The target is a putative quinol monooxygenase from Propionivibrio sp., possibly one domain of the full protein. The site spans a helical stretch, the strand that follows it and nearby loops, and mixes charged side chains with hydrophobic ones.

Target sequence: MYVVTVHFQVKPEHVADFQAAMLINARSSVEKEPGCRRFDVTVDEKDPAHFFLFEVYDDEAAFQKHMTMDHFATVNRVIEPFILDKRFAMFHMVS

The binder is an antibody Fv, which starts as: VH: EVQLQQSGPELVQPGASVKISCKTSGYTFTDKSIHWVKQSHGKSLEWIGGIDPRDDYTSYKQSFKDKATLTVDKSSSTAYMELNSLTSEDSAVYYCATNMNLYWGQGTLVTVSA VL: DILLTQSPAILSVSPGERVSFSCRASQSVGIDLHWFQQRINGSPRLLIEYVRNLISGIPSRFSGSGSGTDFTLTINSVESEDIADYYCQQSQGIKRTFGSGTKLEIK

This is the structural model for those sequences.
Amino acid sequence: MYVVTVHFQVKPEHVADFQAAMLINARSSVEKEPGCRRFDVTVDEKDPAHFFLFEVYDDEAAFQKHMTMDHFATVNRVIEPFILDKRFAMFHMVS
Amino acid sequence: EVQLQQSGPELVQPGASVKISCKTSGYTFTDKSIHWVKQSHGKSLEWIGGIDPRDDYTSYKQSFKDKATLTVDKSSSTAYMELNSLTSEDSAVYYCATNMNLYWGQGTLVTVSA
Amino acid sequence: DILLTQSPAILSVSPGERVSFSCRASQSVGIDLHWFQQRINGSPRLLIEYVRNLISGIPSRFSGSGSGTDFTLTINSVESEDIADYYCQQSQGIKRTFGSGTKLEIK
Repeated sequence: MYVVTVHFQVKPEHVADFQAAMLINARSSVEKEPGCRRFDVTVDEKDPAHFFLFEVYDDEAAFQKHMTMDHFATVNRVIEPFILDKRFAMFHMVS
Repeated sequence: EVQLQQSGPELVQPGASVKISCKTSGYTFTDKSIHWVKQSHGKSLEWIGGIDPRDDYTSYKQSFKDKATLTVDKSSSTAYMELNSLTSEDSAVYYCATNMNLYWGQGTLVTVSA
Repeated sequence: DILLTQSPAILSVSPGERVSFSCRASQSVGIDLHWFQQRINGSPRLLIEYVRNLISGIPSRFSGSGSGTDFTLTINSVESEDIADYYCQQSQGIKRTFGSGTKLEIK
């Protein structure tokens, strides 16, 4: 399986807006994409403006499909002004 | 249809300031950030900065922090960029664009005469 | 700030040839890498977003690949209308960085 992790640092005044938009994206991804197995949205215990996403896809092609979806385009347009920092990483699951 | 209409060409003196407008239509103005890009003759594109119309949050490339000031007027759905203390190195075409860079203005030529 | 370096600065090819444009980031940008075309006297036009997602209306001869720090735009069979400058751009929230650009010439 193909794993994508994302860290977001968000403007403090937009944390609720970011969270609401990202939860819609997470639900849409699992519900509308057969190849999206898991999409967890977490917040740092010590920094309420730091979010960590853990996304699991069948393979890289499934993640590429995810990037073509309407909900992907929508969430990125909505959250762009809220983002102070963003870091991606990609992994292959070994367990 | 989304459109970004920029103000016309400017011929200005060194040391002066210029304010370029970018009037938007075809979408809800507060839904998209506005970005500004410089292109000197024969050179690449250079991001100047961007502004979020919802809260006026701005971000600038470091080299433009003391050169450019980005503002918006929600009532007219218009974004502005002011360039101060103009020199010949500021002579360029300046573009506005929406977030994701899907829609671009036609460009505004600024010429700083010697 | 992230630096995007494009190579070569100029590509000169014959019609029908396959051509590839290189973009290298100074640090990983994940999949936040986009490609633009700018014809002479025109505004930039988005070709590909998120490394490989072709924008509606862009011919299928254009494709993108890569991840992390190394990215490629490919035109499978170059046409005369493809004469332009090509730029990669990364995005991180509101911040943007453009690459140095590659000029495509047709022999």

Binder residues are marked HC (heavy chain) or LC (light chain) and numbered sequentially along each chain; unmarked residues belong to the target. Each design makes one swap in the template, the best design so far, and is compared with it. All structures and outcomes are computed, and none has been checked by experiment.

In which direction is LC I94T predicted to shift affinity for the target? Sharply downward. LC Ile94, in CDR-L3, only grazes Glu80 and Ile83, yet with the smaller, polar threonine the binder cannot be placed reliably on the target. Such faint contacts do not explain so large a loss. The starting Fv remains the template.

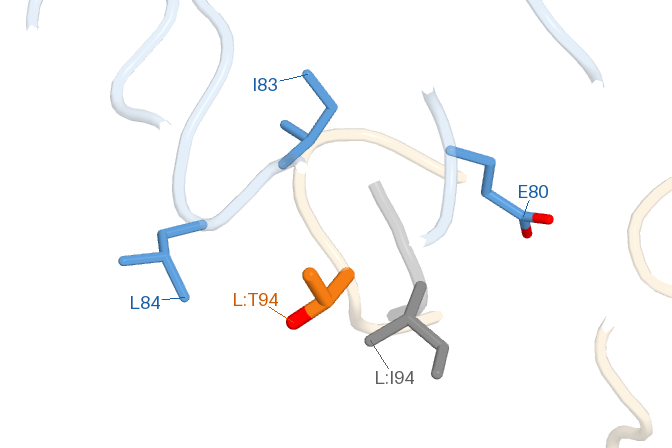
LC I94T, laid onto the template's pose near Glu80, Ile83 and Leu84, with the old side chain gray, the new one orange and target residues blue. In every panel, a dashed line is a polar contact in that particular model; some don't hold up in repeat predictions, and the text doesn't count them.

What is the verdict on HC S33E? Strongly detrimental to predicted binding. HC Ser33, in CDR-H1, hydrogen bonds to Glu80, which also engages HC His35, HC Asn99 and LC Arg96. The glutamate design yields no trustworthy pose. It probably replaces a compact hydrogen bond donor with a longer side chain that repels the target's acid.

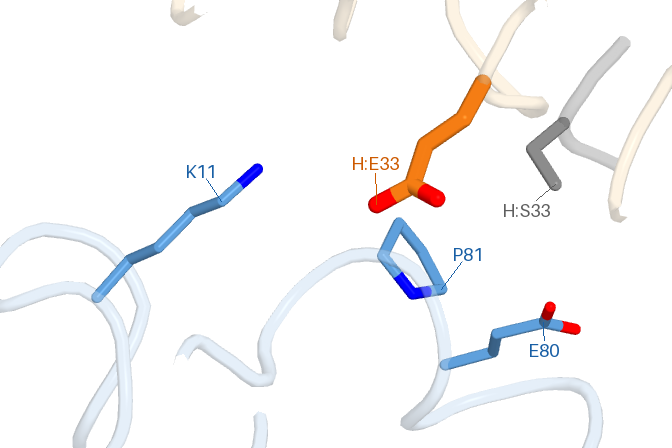
HC S33E, shown with the target's Lys11, Glu80 and Pro81.

What happens to binding when the binder carries LC Y50K? It is predicted to deteriorate. LC Tyr50, in CDR-L2, rests against Phe72 and Asn76 in the helical stretch. With lysine, the arrangement of the complex becomes uncertain. A flexible, charged chain is likely a poor substitute for a broad ring beside the target's phenylalanine.

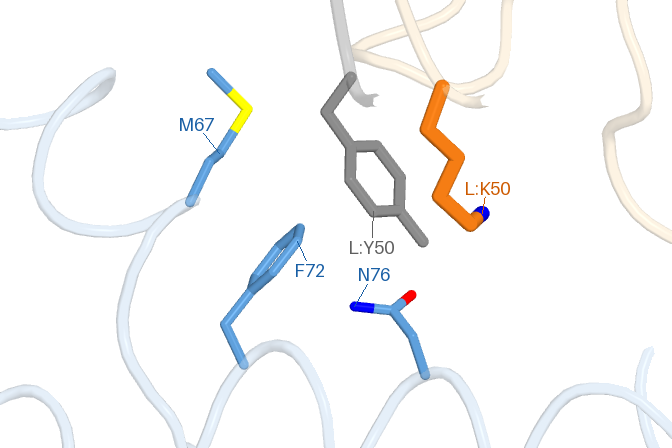
LC Y50K beside Met67, Phe72 and Asn76 of the target.

What is the expected binding outcome of LC G93A? Probably diminished binding. LC Gly93, in CDR-L3, makes only marginal contact with Glu80 and Ile83, and the alanine design has no dependable pose. The loop may need glycine's backbone freedom or lack room for a methyl group, but the contacts do not settle this.

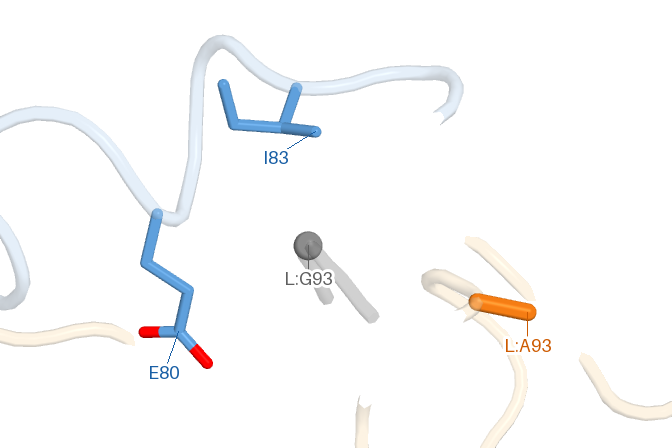
LC G93A, laid onto the template's pose, with Glu80 and Ile83.

Which way is LC G30D predicted to move affinity? Steeply downward. LC Gly30, in CDR-L1, just brushes Phe88, and aspartate leaves the binder without a convincing placement. A carboxylate beside that hydrophobic ring could be costly to strip of water, or the loop may rely on glycine's flexibility. The light contact alone cannot account for the drop.

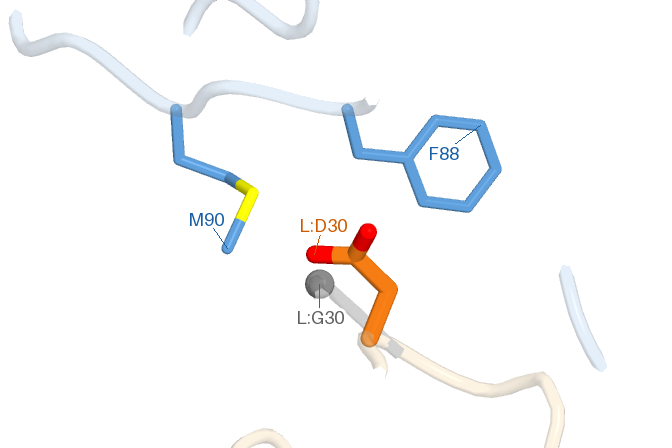
LC G30D near the target's Phe88 and Met90.

What is the verdict on LC I31T? Detrimental, by prediction. LC Ile31, in CDR-L1, nestles among Phe63, Met67 and Phe88, a hydrophobic patch where helix meets strand. No reliable complex emerges with threonine, which is also branched but presumably covers less of the patch and brings a hydroxyl into oily surroundings.

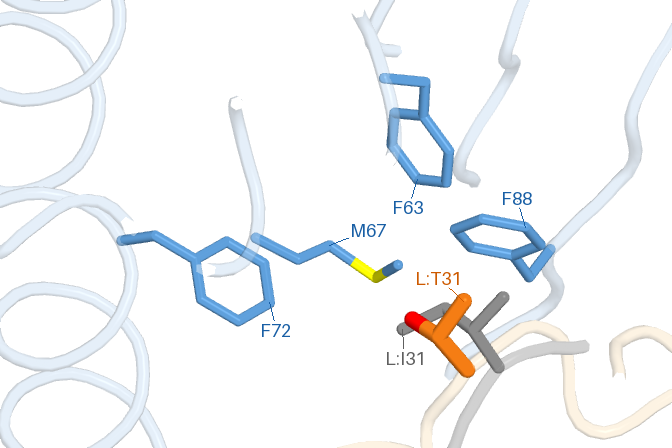
LC I31T with Phe63, Met67, Phe72 and Phe88 of the target.

What happens to binding with LC N53R? It is predicted to improve greatly. LC Asn53, in CDR-L2, hydrogen bonds to the backbone of Met67. Arginine keeps that bond, reaches the backbones of Thr68 and Met69, lies against Thr68 and Ala73, and forms a salt bridge with Asp70. Its length and positive charge appear well suited to the exposed carbonyls at a helix end and the acid just beyond.

Elsewhere, HC Arg54 pairs with Asp17, HC Asn99 gains a backbone hydrogen bond to Arg77, and LC Ile31 reaches Phe72. This design becomes the template.

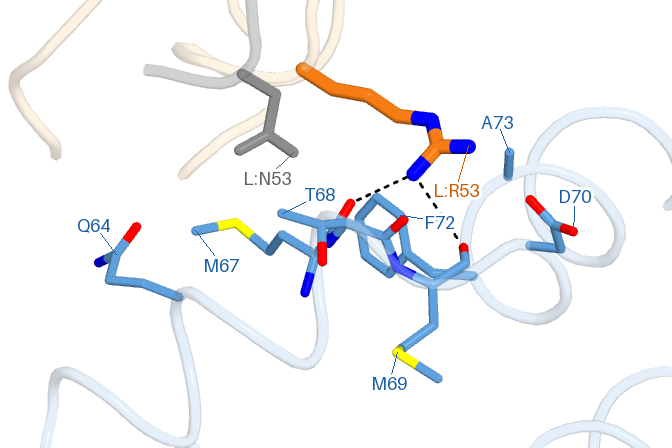
LC N53R with the target's Gln64, Met67, Thr68, Met69, Asp70, Phe72 and Ala73.

What binding outcome is expected from LC R52L? Probably improved binding. LC Arg52, in CDR-L2, hydrogen bonds to Gln64 and leans on both Gln64 and Met67. Leucine keeps the close contact and gives up the hydrogen bond, while HC Asn99 loses its backbone bond to Arg77. Nonpolar cover may be what matters here, and leucine supplies it without a second positive charge next to LC Arg53. The swap joins LC N53R in the template.

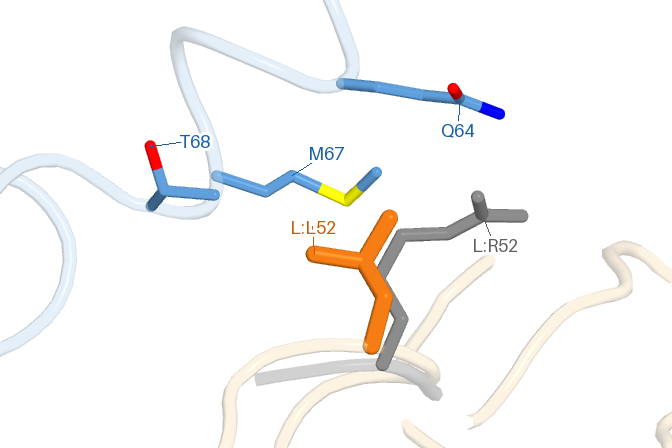
LC R52L against Gln64, Met67 and Thr68 of the target.

In which direction is HC M100T predicted to shift affinity? Downward. HC Met100, in CDR-H3, lies against Glu80, whereas the shorter threonine only skims Arg77. HC Ser33 and HC His35 both lose their hydrogen bonds to Glu80, and the bridge from HC Arg54 to Asp17 goes, although LC Arg53 gains contact with Met67 and Phe72. Methionine's reach may help keep Glu80 seated, and it stays in the template.

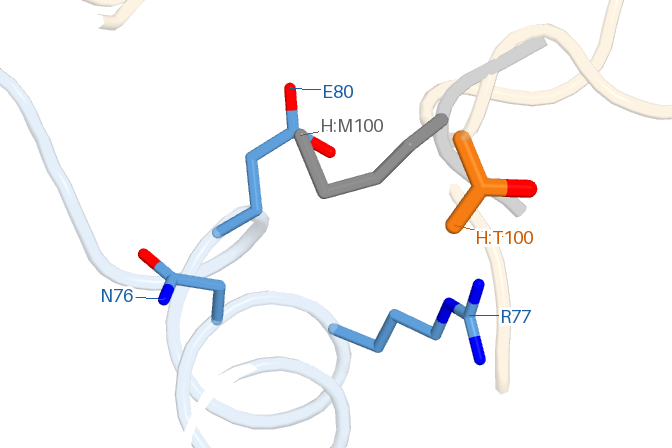
HC M100T near the target's Asn76, Arg77 and Glu80.

What is the verdict on HC D52Y? Beneficial to predicted binding. HC Asp52, in CDR-H2, forms a salt bridge with Lys11. Tyrosine trades this for contact with Pro81 and Phe82, rings that suit an aromatic partner. The trade is probably affordable because HC Asp55 still pairs with Lys11.

HC Asn99 also regains its backbone bond to Arg77, and LC Gln92 engages Asp85, while HC Arg54 loses touch with His14 and HC Tyr57 with Leu84. The template now carries LC N53R + LC R52L + HC D52Y.

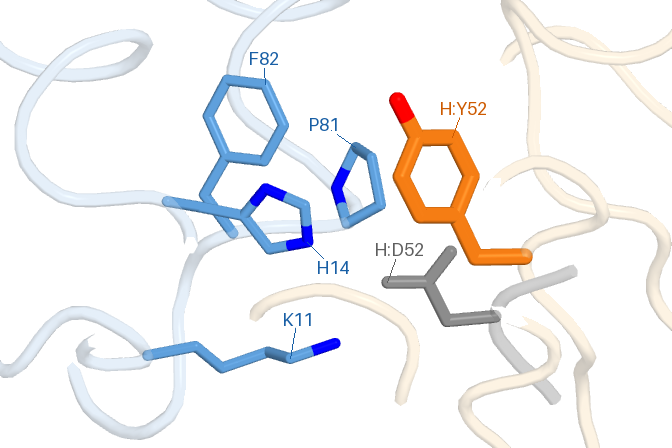
HC D52Y with Lys11, His14, Pro81 and Phe82 of the target.

What happens to binding when the binder carries HC D55F? It is predicted to deteriorate badly. HC Asp55, in CDR-H2, bridges to Lys11 and hydrogen bonds to His14, despite sitting near the like-charged Glu13. Phenylalanine replaces these links with contact against His14 and Phe82. HC Tyr52 loses Phe82, and HC Asn99 and HC Met100 lose contacts with Arg77. HC Asn99 gains a hydrogen bond to Glu80, but the gains evidently do not make up for leaving Lys11 without an acidic partner.

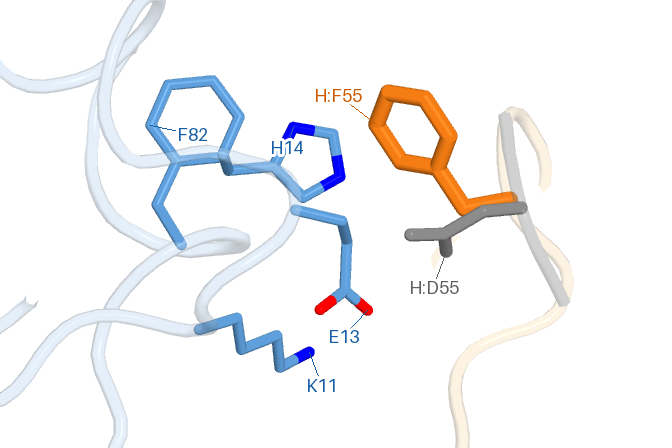
HC D55F among the target's Lys11, Glu13, His14 and Phe82.

What is the expected binding outcome of HC D55Q? Probably much diminished binding. Glutamine touches His14 and Pro81 but keeps neither the Lys11 salt bridge nor the His14 hydrogen bond. HC Tyr52 again loses Phe82, and HC His35 loses its bond to Glu80, despite some gains by HC Asn99 and LC Arg53. Since both an aromatic and a neutral polar replacement fare poorly, the short, negatively charged side chain seems to be worth its proximity to Glu13.

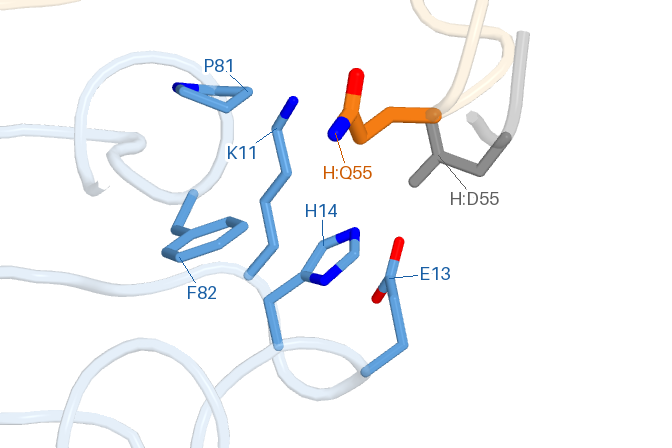
HC D55Q with Lys11, Glu13, His14, Pro81 and Phe82 of the target.

Which way is HC Y52H predicted to move affinity? Far downward. HC Tyr52 spans Pro81 and Phe82, while the smaller, more polar histidine reaches only Pro81. HC His35 loses its bond to Glu80, and CDR-H3 loses contacts with Arg77, though HC Tyr57 regains Leu84 and HC Asn99 settles against Glu80. Histidine offers neither tyrosine's coverage nor the original aspartate's salt bridge, which may explain the result.

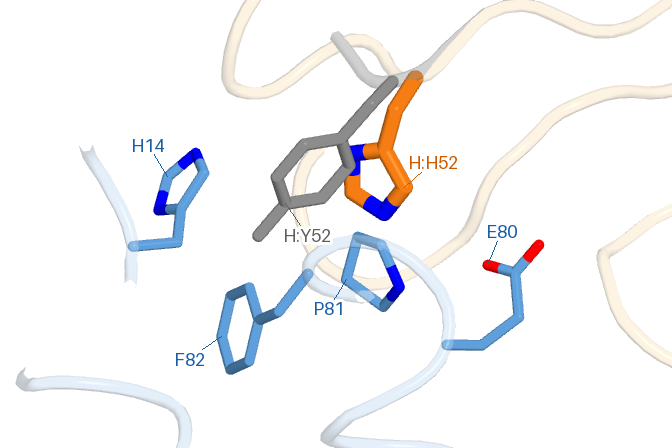
HC Y52H beside the target's His14, Glu80, Pro81 and Phe82.

What is the verdict on LC D32P? Highly detrimental to predicted binding. LC Asp32, in CDR-L1, lies against Lys86 and forms a salt bridge with it; proline touches Phe88 instead. LC Ile31 loses Phe72 and LC Arg53 loses its bonds to the Met67 and Met69 backbones, while HC Tyr57 picks up Leu84. Besides removing a charge pair, the rigid proline may distort the loop and unsettle its neighbours.

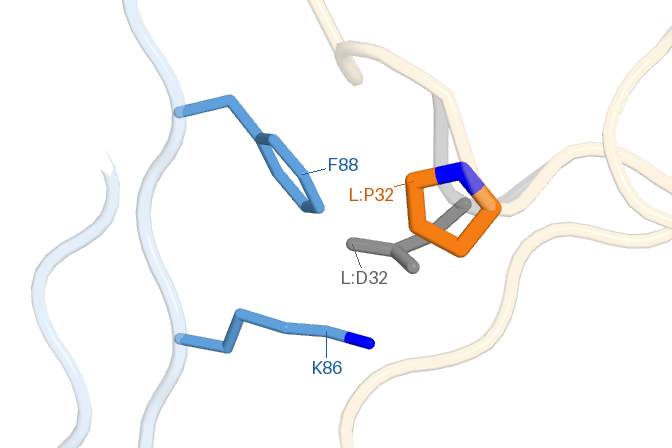
LC D32P with Lys86 and Phe88 of the target.

What happens to binding with HC M100N? It probably deteriorates. In this template HC Met100 touches both Arg77 and Glu80, and asparagine keeps only Arg77. HC Asn99 gains contact with Glu80 but loses its backbone bond to Arg77, while LC Arg53 and LC Gln92 draw back from Ala73 and Asp85, respectively. As with threonine, a shorter polar side chain seems unable to match methionine's reach to Glu80.

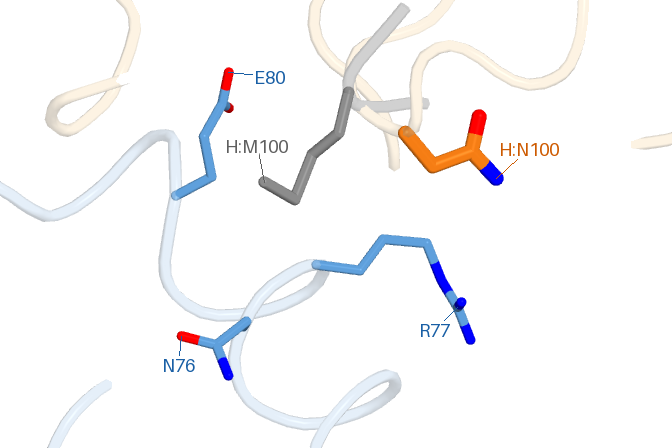
HC M100N near the target's Asn76, Arg77 and Glu80.

What binding outcome is expected from HC Y57Q? Probably unchanged binding. HC Tyr57, in CDR-H2, rests against Lys11. Glutamine preserves that contact and adds a hydrogen bond to Glu13. LC Ile94 gains contact and a backbone hydrogen bond with Leu84, but LC Gln92 loses its links to Asp85 and the Lys86 backbone. Gains and losses appear to cancel, and the template keeps its tyrosine.

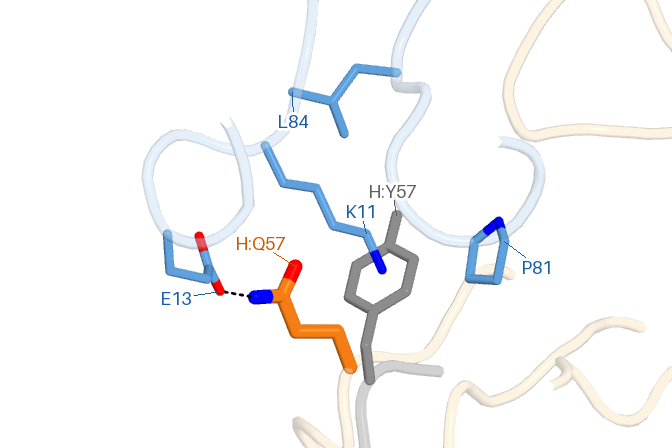
HC Y57Q with Lys11, Glu13, Pro81 and Leu84 of the target.

The best design overall carries LC N53R + LC R52L + HC D52Y. Its interface is modelled with confidence, and it is predicted to bind far better than the starting Fv.

Final sequence: VH: EVQLQQSGPELVQPGASVKISCKTSGYTFTDKSIHWVKQSHGKSLEWIGGIYPRDDYTSYKQSFKDKATLTVDKSSSTAYMELNSLTSEDSAVYYCATNMNLYWGQGTLVTVSA VL: DILLTQSPAILSVSPGERVSFSCRASQSVGIDLHWFQQRINGSPRLLIEYVLRLISGIPSRFSGSGSGTDFTLTINSVESEDIADYYCQQSQGIKRTFGSGTKLEIK

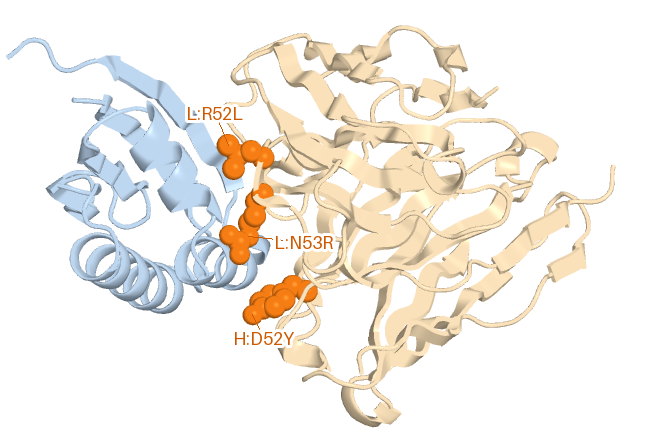
The whole final complex, with the target pale blue, the binder pale orange and the side chains that differ from the start as orange spheres.

What does this target want from a binder? Along the helical stretch, the predictions favor a long, positive side chain at LC 53 that reaches Asp70 and the backbone from Met67 to Met69, the largest gain seen. They favor hydrophobic cover around it: leucine at LC 52 against Gln64 and Met67, tyrosine at LC 50 against Phe72, and isoleucine at LC 31 in the phenylalanine-rich patch. Pro81 and Phe82 are best matched by a large ring at HC 52.

The modelled interface also pairs the target's charges. Glu80 sits among HC Ser33, HC His35 and LC Arg96, with HC Met100 alongside. Lys11 pairs with HC Asp55, Lys86 with LC Asp32, and Arg77 with the framework residue LC Glu49. HC 57 accepts either tyrosine or glutamine.

The predictions disfavor an acid facing Glu80, removal of the aspartates at HC 55 and LC 32, and smaller polar residues in place of LC Ile31, HC Tyr52 or HC Met100. They also favor keeping LC Gly30, LC Gly93 and LC Ile94, since even positions that hardly meet the target can be costly to change.